# Reshaping a minibinder against a bacterial DsrE/DsrF-like protein

The surface covered by this 63-residue minibinder combined small hydrophobic side chains, exposed backbone and a scattering of charges. It spanned strands, loops and helices of the target, a bacterial DsrE/DsrF-like family protein. All structures and outcomes described here were computed, and none was tested by experiment.

Target sequence: MPSMNPDDAPINDFAGTAVLLTRAGMGQAEPALQQKVLQVFLTMLLENGQLPRAICLYTEGVKLAAEDSPALDLLRGLAAEGVPVIVCKTCSDFYGLTDHLRVGVVGGMGDILAAMATAAKVITV

Starting binder sequence: SPSAREREHRRLYRIAERLLAALIEKGLVSERGAERRLRMYAADPAYVKFGVNILSKEVEQNQ

At the outset, binder Phe50 and Ile54, in helix 3, rested on target Ile86. Binder Arg36, Asp44 and Lys57 formed salt bridges with target Glu81, Arg53 and Asp111, respectively. Each candidate carried replacements in the binder and was compared with the parent sequence, meaning the best design up to that point.

## 1. p.Lys57Gly and p.Gln61Gly

Together, p.Lys57Gly and p.Gln61Gly produced a large predicted loss. In helix 3, binder Lys57 had paired with target Asp111, while binder Gln61 had packed against target Val106 and hydrogen-bonded to its backbone. The glycines kept none of this. Glycine also tends to destabilize helices, so either lost contacts or a looser helix could have been responsible.

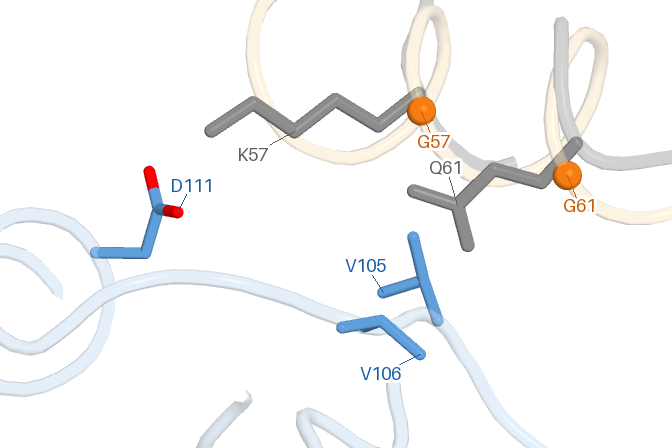
Replacements p.Lys57Gly and p.Gln61Gly near target Val105, Val106 and Asp111, with old side chains in gray, new ones in orange and target residues in blue. The close-ups each come from a single predicted structure, whose polar contacts are dashed; some don't hold up in repeat predictions, and the text doesn't count them.

## 2. p.Gly33Leu

The replacement p.Gly33Leu was predicted to impair binding. Binder Gly33, in helix 2, had only grazed target Ala80, Glu81 and Gly82. Leucine packed against the latter two, but binder Ser30 lost its hydrogen bonds to target Ala80. The added bulk probably displaced the neighbouring binder loop.

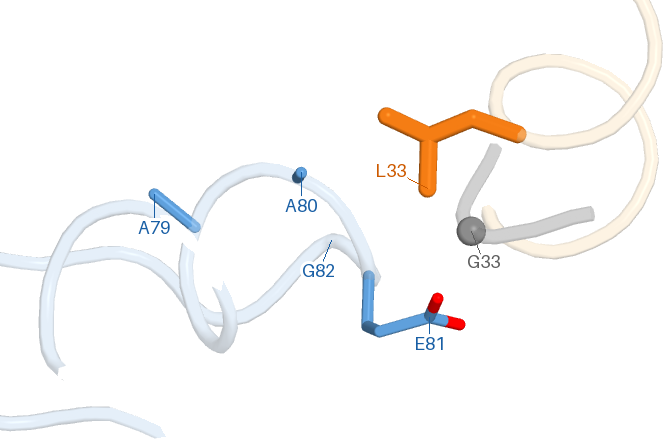
Replacement p.Gly33Leu beside target Ala79, Ala80, Glu81 and Gly82.

## 3. p.Asp44Leu

With p.Asp44Leu, the modelled interface deteriorated. Binder Asp44 had reached from a loop to form a salt bridge with target Arg53, which leucine scarcely met. A new contact between binder Tyr47 and target Thr118 apparently could not make up for the missing charge pair.

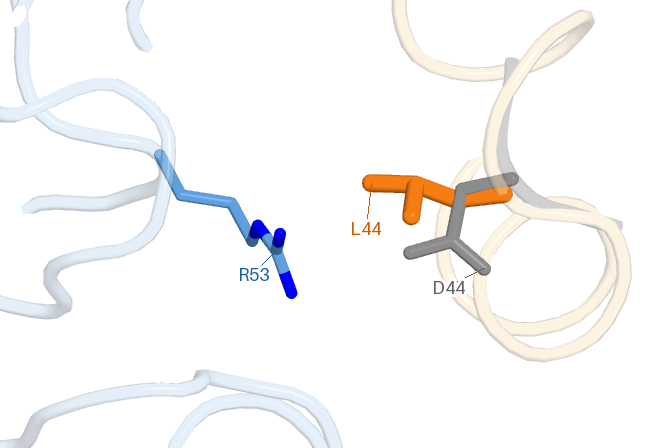
Replacement p.Asp44Leu with target Arg53.

## 4. p.Leu28Ile

Predicted binding was essentially unchanged by p.Leu28Ile. Both side chains at this binder loop position lay at the fringe of target Ala79 and Ala80, so altering the branching probably had little to affect. The parent sequence was retained.

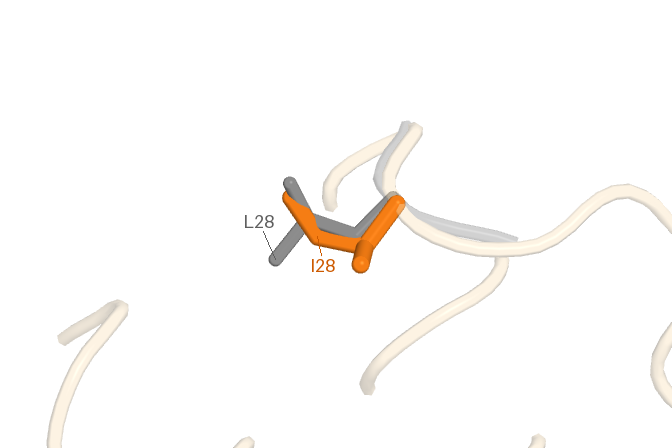
Replacement p.Leu28Ile, with no target residue near enough to be shown.

## 5. p.Val29Ala and p.Arg37Glu

Combining p.Val29Ala with p.Arg37Glu left the modelled interface about as good as before. In the binder loop, alanine gave up valine's faint contact with the target. In helix 2, glutamate kept arginine's packing on target Gly82 but not on Pro84, which binder Phe50 now contacted. The arginine had formed no salt bridge, perhaps explaining why charge reversal was tolerated. Neither replacement was kept.

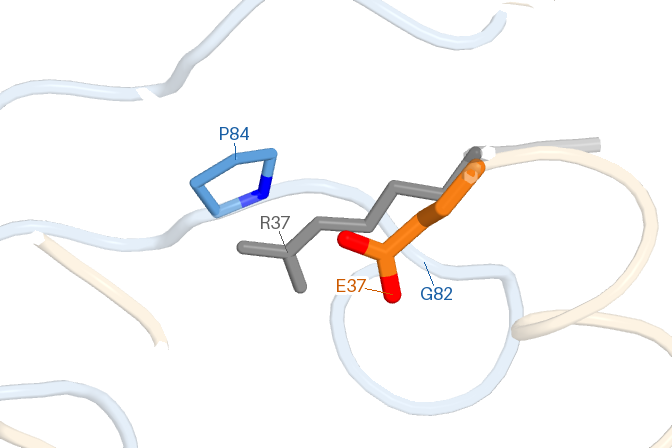
Replacement p.Arg37Glu near target Gly82 and Pro84.

## 6. p.Val29Phe and p.Phe50Tyr

A large predicted loss followed p.Val29Phe and p.Phe50Tyr. Binder Phe29 gained packing on target Gly82. Binder Tyr50 kept phenylalanine's contacts with target Ala114 and Ala115 but lost Ile86. A hydroxyl may have been poorly suited to that hydrophobic patch, although the larger loop residue could also have contributed.

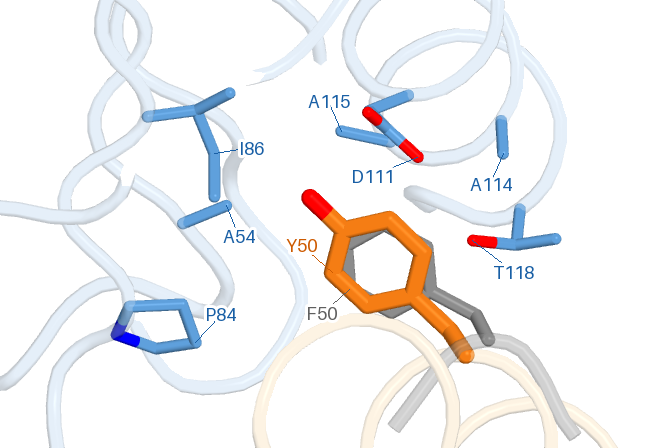
Replacement p.Phe50Tyr among target residues including Ile86, Ala114 and Ala115.

## 7. p.Tyr47Gln and p.Ile54Glu

The pair p.Tyr47Gln and p.Ile54Glu was predicted to impair binding. In helix 3, binder Gln47 traded tyrosine's hydrogen bond to the backbone of target Arg53 for bonds to the Arg53 side chain and Thr118, and the salt bridge from binder Asp44 disappeared. Binder Glu54 still packed on target Ile86 and Asp111, but brought a negative charge close to that aspartate. Repulsion and the lost bridge were both plausible causes.

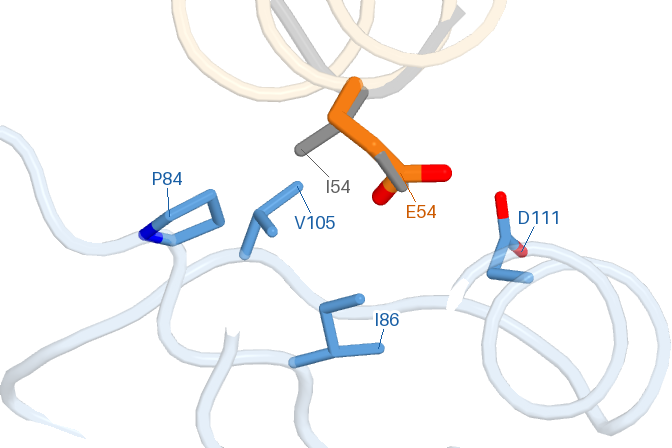
Replacement p.Ile54Glu near target Pro84, Ile86, Val105 and Asp111.

## 8. p.Gly33Tyr

The modelled interface deteriorated sharply with p.Gly33Tyr. The ring packed on target Ala80 and Gly82, which glycine had only brushed, yet binder Ser30 again lost its hydrogen bonds to Ala80. Taken with the leucine result, this suggested that a bulky residue here prevented the loop from approaching closely.

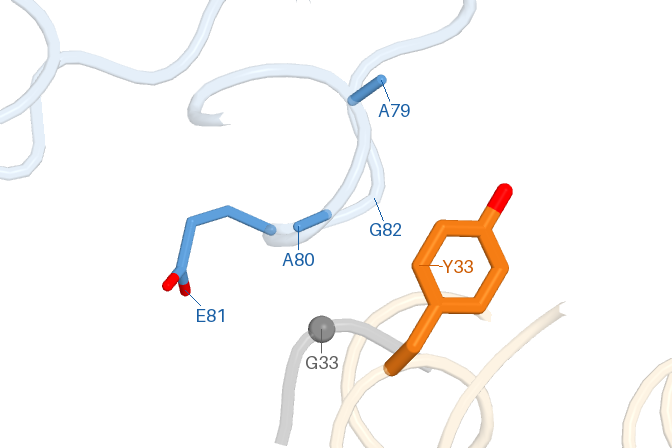
Replacement p.Gly33Tyr beside target Ala79, Ala80, Glu81 and Gly82.

## 9. p.Ser30Thr and p.Ala46Asp

Together, p.Ser30Thr and p.Ala46Asp gave a predicted gain, and this candidate became the parent sequence. Binder Thr30 preserved serine's hydrogen bonds to target Ala80 and added packing there, plausibly through its extra methyl group. In helix 3, where alanine had made no consistent contact, binder Asp46 lay at the edge of target Arg53 and Thr118 without forming a salt bridge.

Elsewhere, binder His9 and Arg10 met target Met1, and binder Arg37 hydrogen-bonded to the backbone of target Gly82. Neither replacement was tested alone, so the gain belonged to the pair.

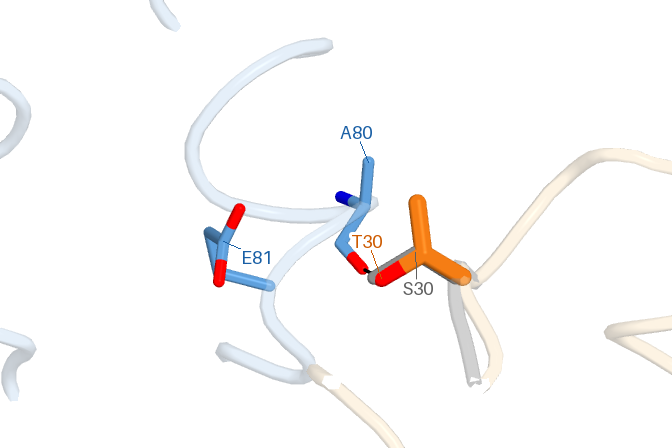
Replacement p.Ser30Thr beside target Ala80 and Glu81.

## 10. p.Lys57Arg and p.Glu58Leu

The predicted outcome of p.Lys57Arg and p.Glu58Leu was neutral, and neither was carried forward. Binder Arg57 maintained the salt bridge to target Asp111, as expected for another long, positive side chain. Binder Leu58 only skimmed target Val105, on which glutamate had packed, while binder Ile54 gained contact with that valine. Binder helix 1 also lost its packing on target Met1.

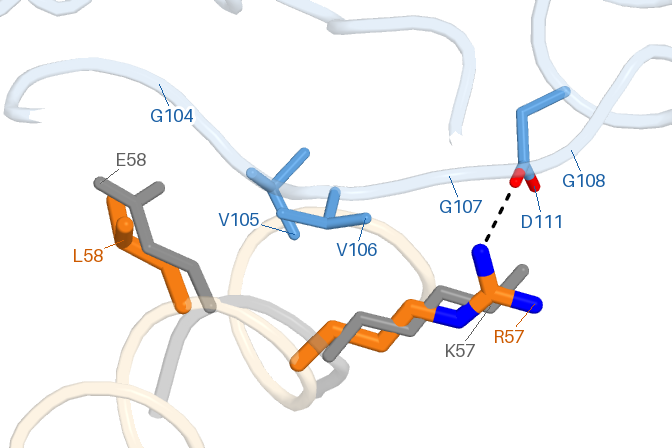
Replacements p.Lys57Arg and p.Glu58Leu near target Gly104, Val105, Val106 and Asp111.

## 11. p.Val29Leu and p.Gln61Asn

Introducing p.Val29Leu and p.Gln61Asn was predicted to impair binding severely. Binder Leu29 remained as peripheral as valine had been. Binder Asn61, shorter than glutamine by a methylene group, lost both the hydrogen bond and the packing with target Val106. Insufficient reach was a likely explanation, though the replacements were not separated and the contacts with target Met1 also vanished.

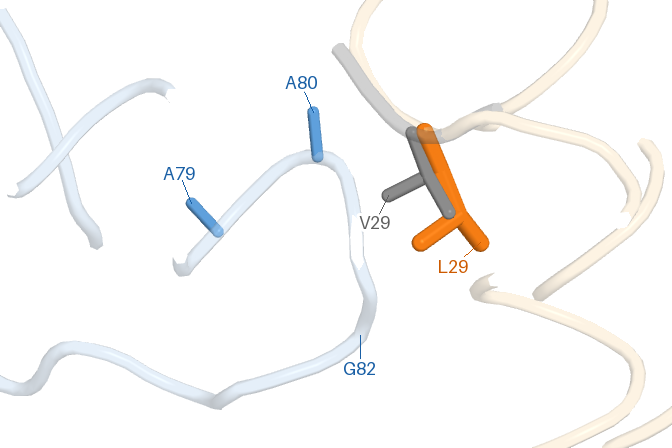
Replacement p.Val29Leu near target Ala79, Ala80 and Gly82.

## 12. p.Val29Met

On its own, p.Val29Met made no appreciable difference to predicted binding. Methionine packed on target Gly82, which valine had hardly reached, but the extra contact evidently added little. The parent sequence kept its valine.

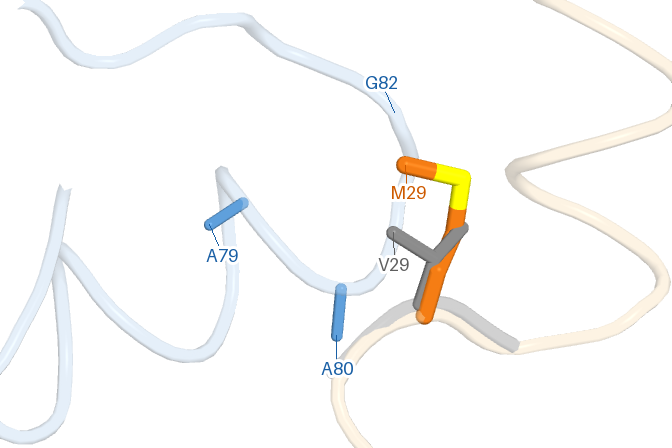
Replacement p.Val29Met near target Ala79, Ala80 and Gly82.

## 13. p.Phe50Leu

The modelled interface held steady with p.Phe50Leu, which was not adopted. In the parent sequence, binder Phe50 spanned target Ala54, Pro84, Ile86, Ala114 and Ala115, whereas leucine packed only on Asp111 and Ala115. New packing nearby, including binder Ile54 on target Val105, may have compensated. An aromatic ring thus appeared dispensable, and lost contact with target Ile86 could not by itself explain candidate 6.

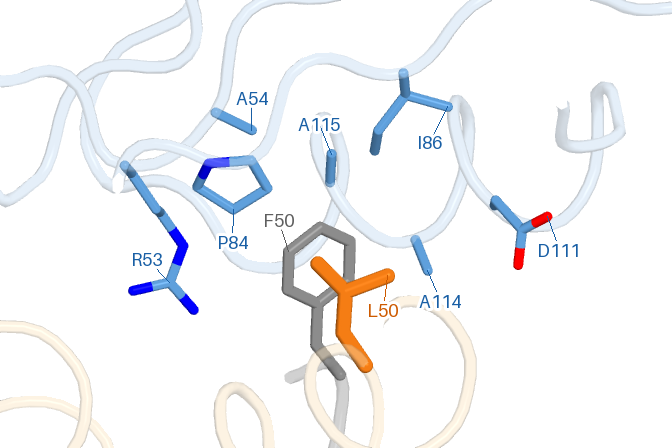
Replacement p.Phe50Leu among target residues including Ile86, Asp111, Ala114 and Ala115.

## 14. p.Gln61Met

A predicted loss came with p.Gln61Met. Methionine packed on target Val105 and Val106 but could not reproduce glutamine's hydrogen bond to the Val106 backbone. This single replacement suggested that the binder needed a hydrogen-bonding group as well as length here, consistent with the candidates carrying glycine and asparagine.

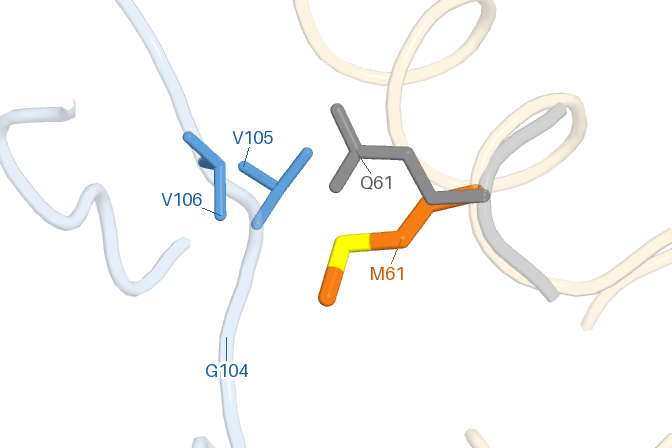
Replacement p.Gln61Met beside target Gly104, Val105 and Val106.

## 15. p.Glu58Trp

The replacement p.Glu58Trp was predicted to improve binding and passed into the parent sequence. Glutamate had packed on target Val105, while tryptophan reached both Val105 and Ala79. Binder Ile54 also gained packing on target Val105, and binder Arg37 on target Val83, although binder Thr30 lost its packing on target Ala80. The broad indole ring probably bridged a nonpolar stretch that glutamate, and the leucine of candidate 10, had not covered.

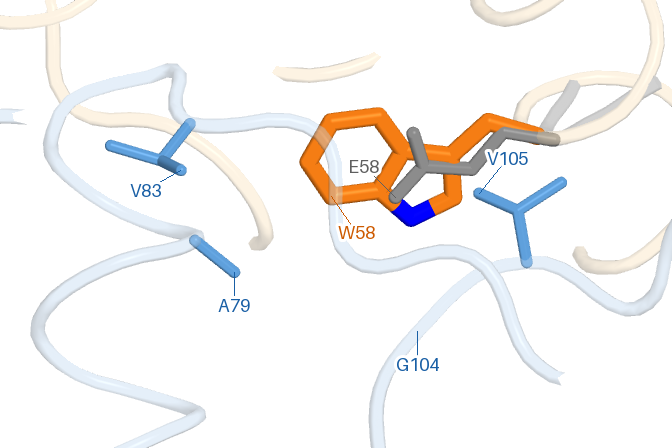
Replacement p.Glu58Trp among target Ala79, Val83, Gly104 and Val105.

## 16. p.Phe50Met and p.Trp58Val

With p.Phe50Met and p.Trp58Val, the modelled interface deteriorated. Of phenylalanine's partners, binder Met50 retained only target Ala115. Binder Val58 kept target Val105 but no longer reached Ala79, and binder Ile54 lost its packing on Val105. Thinner hydrophobic coverage probably accounted for the result, though each replacement's share was unknown.

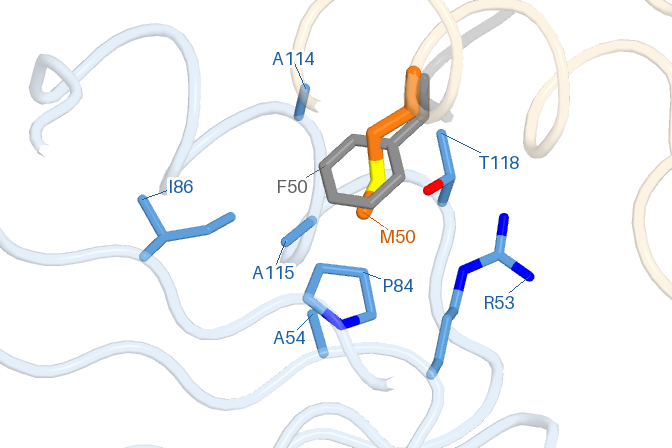
Replacement p.Phe50Met among target residues including Pro84, Ile86, Ala114 and Ala115.

## 17. p.Arg10Asp and p.Lys57Tyr

The combination of p.Arg10Asp and p.Lys57Tyr brought a predicted loss. In helix 1, binder Asp10 gave up arginine's contact with target Met1. Binder Tyr57 packed on target Val105 and Asp111 but could not form lysine's salt bridge. The missing charge pair seemed the likelier cause, since candidates 10 and 13 had shed the Met1 contacts with no net predicted cost.

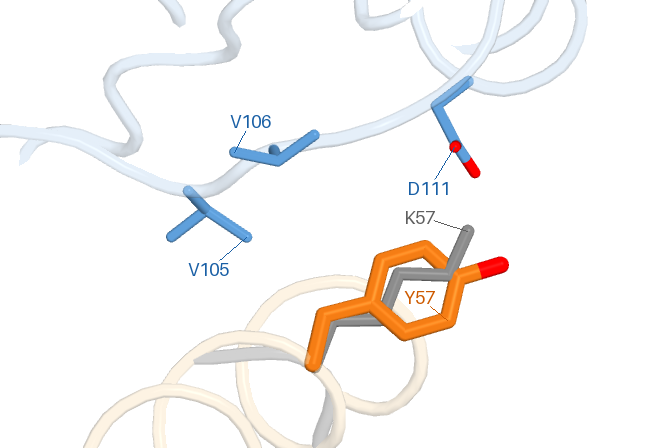
Replacement p.Lys57Tyr near target Val105, Val106 and Asp111.

## What the predictions favor

The best design was candidate 15, carrying p.Ser30Thr, p.Ala46Asp and p.Glu58Trp. Its interface was confidently modelled, and it was predicted to bind better than the starting design.

Final binder sequence: SPSAREREHRRLYRIAERLLAALIEKGLVTERGAERRLRMYAADPDYVKFGVNILSKWVEQNQ

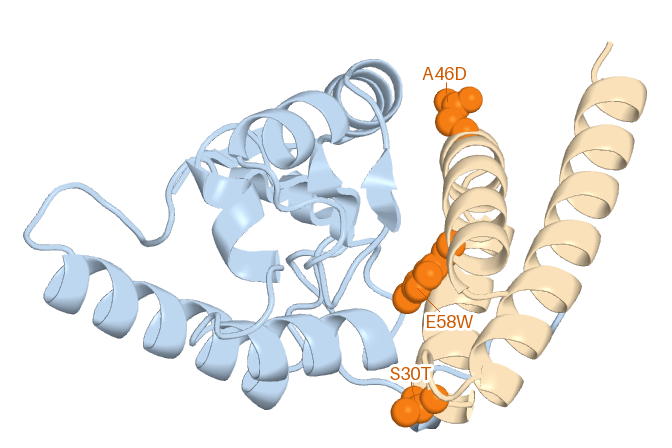
The final complex, with the target in pale blue, the binder in pale orange and side chains that differ from the start as orange spheres.

The predictions favored a hydrophobic face on binder helix 3: phenylalanine or leucine at 50 near target Ala115, isoleucine at 54 on target Ile86, and tryptophan at 58 across target Ala79 and Val105. Around that face, they favored binder Asp44 paired with target Arg53 and binder Gln61 bonded to the backbone of target Val106. Paired replacements also pointed, less firmly, to lysine or arginine at binder position 57, facing target Asp111.

Near target Ala80, the models preferred glycine at binder position 33 and a hydrogen-bonding residue at 30, where threonine was favored in combination with binder Asp46. Binder positions 28 and 29 offered no predicted gain. The changes to avoid were bulk at binder position 33, nonpolar residues in place of the polar partners at 44 and 61, and probably a negative charge beside target Asp111.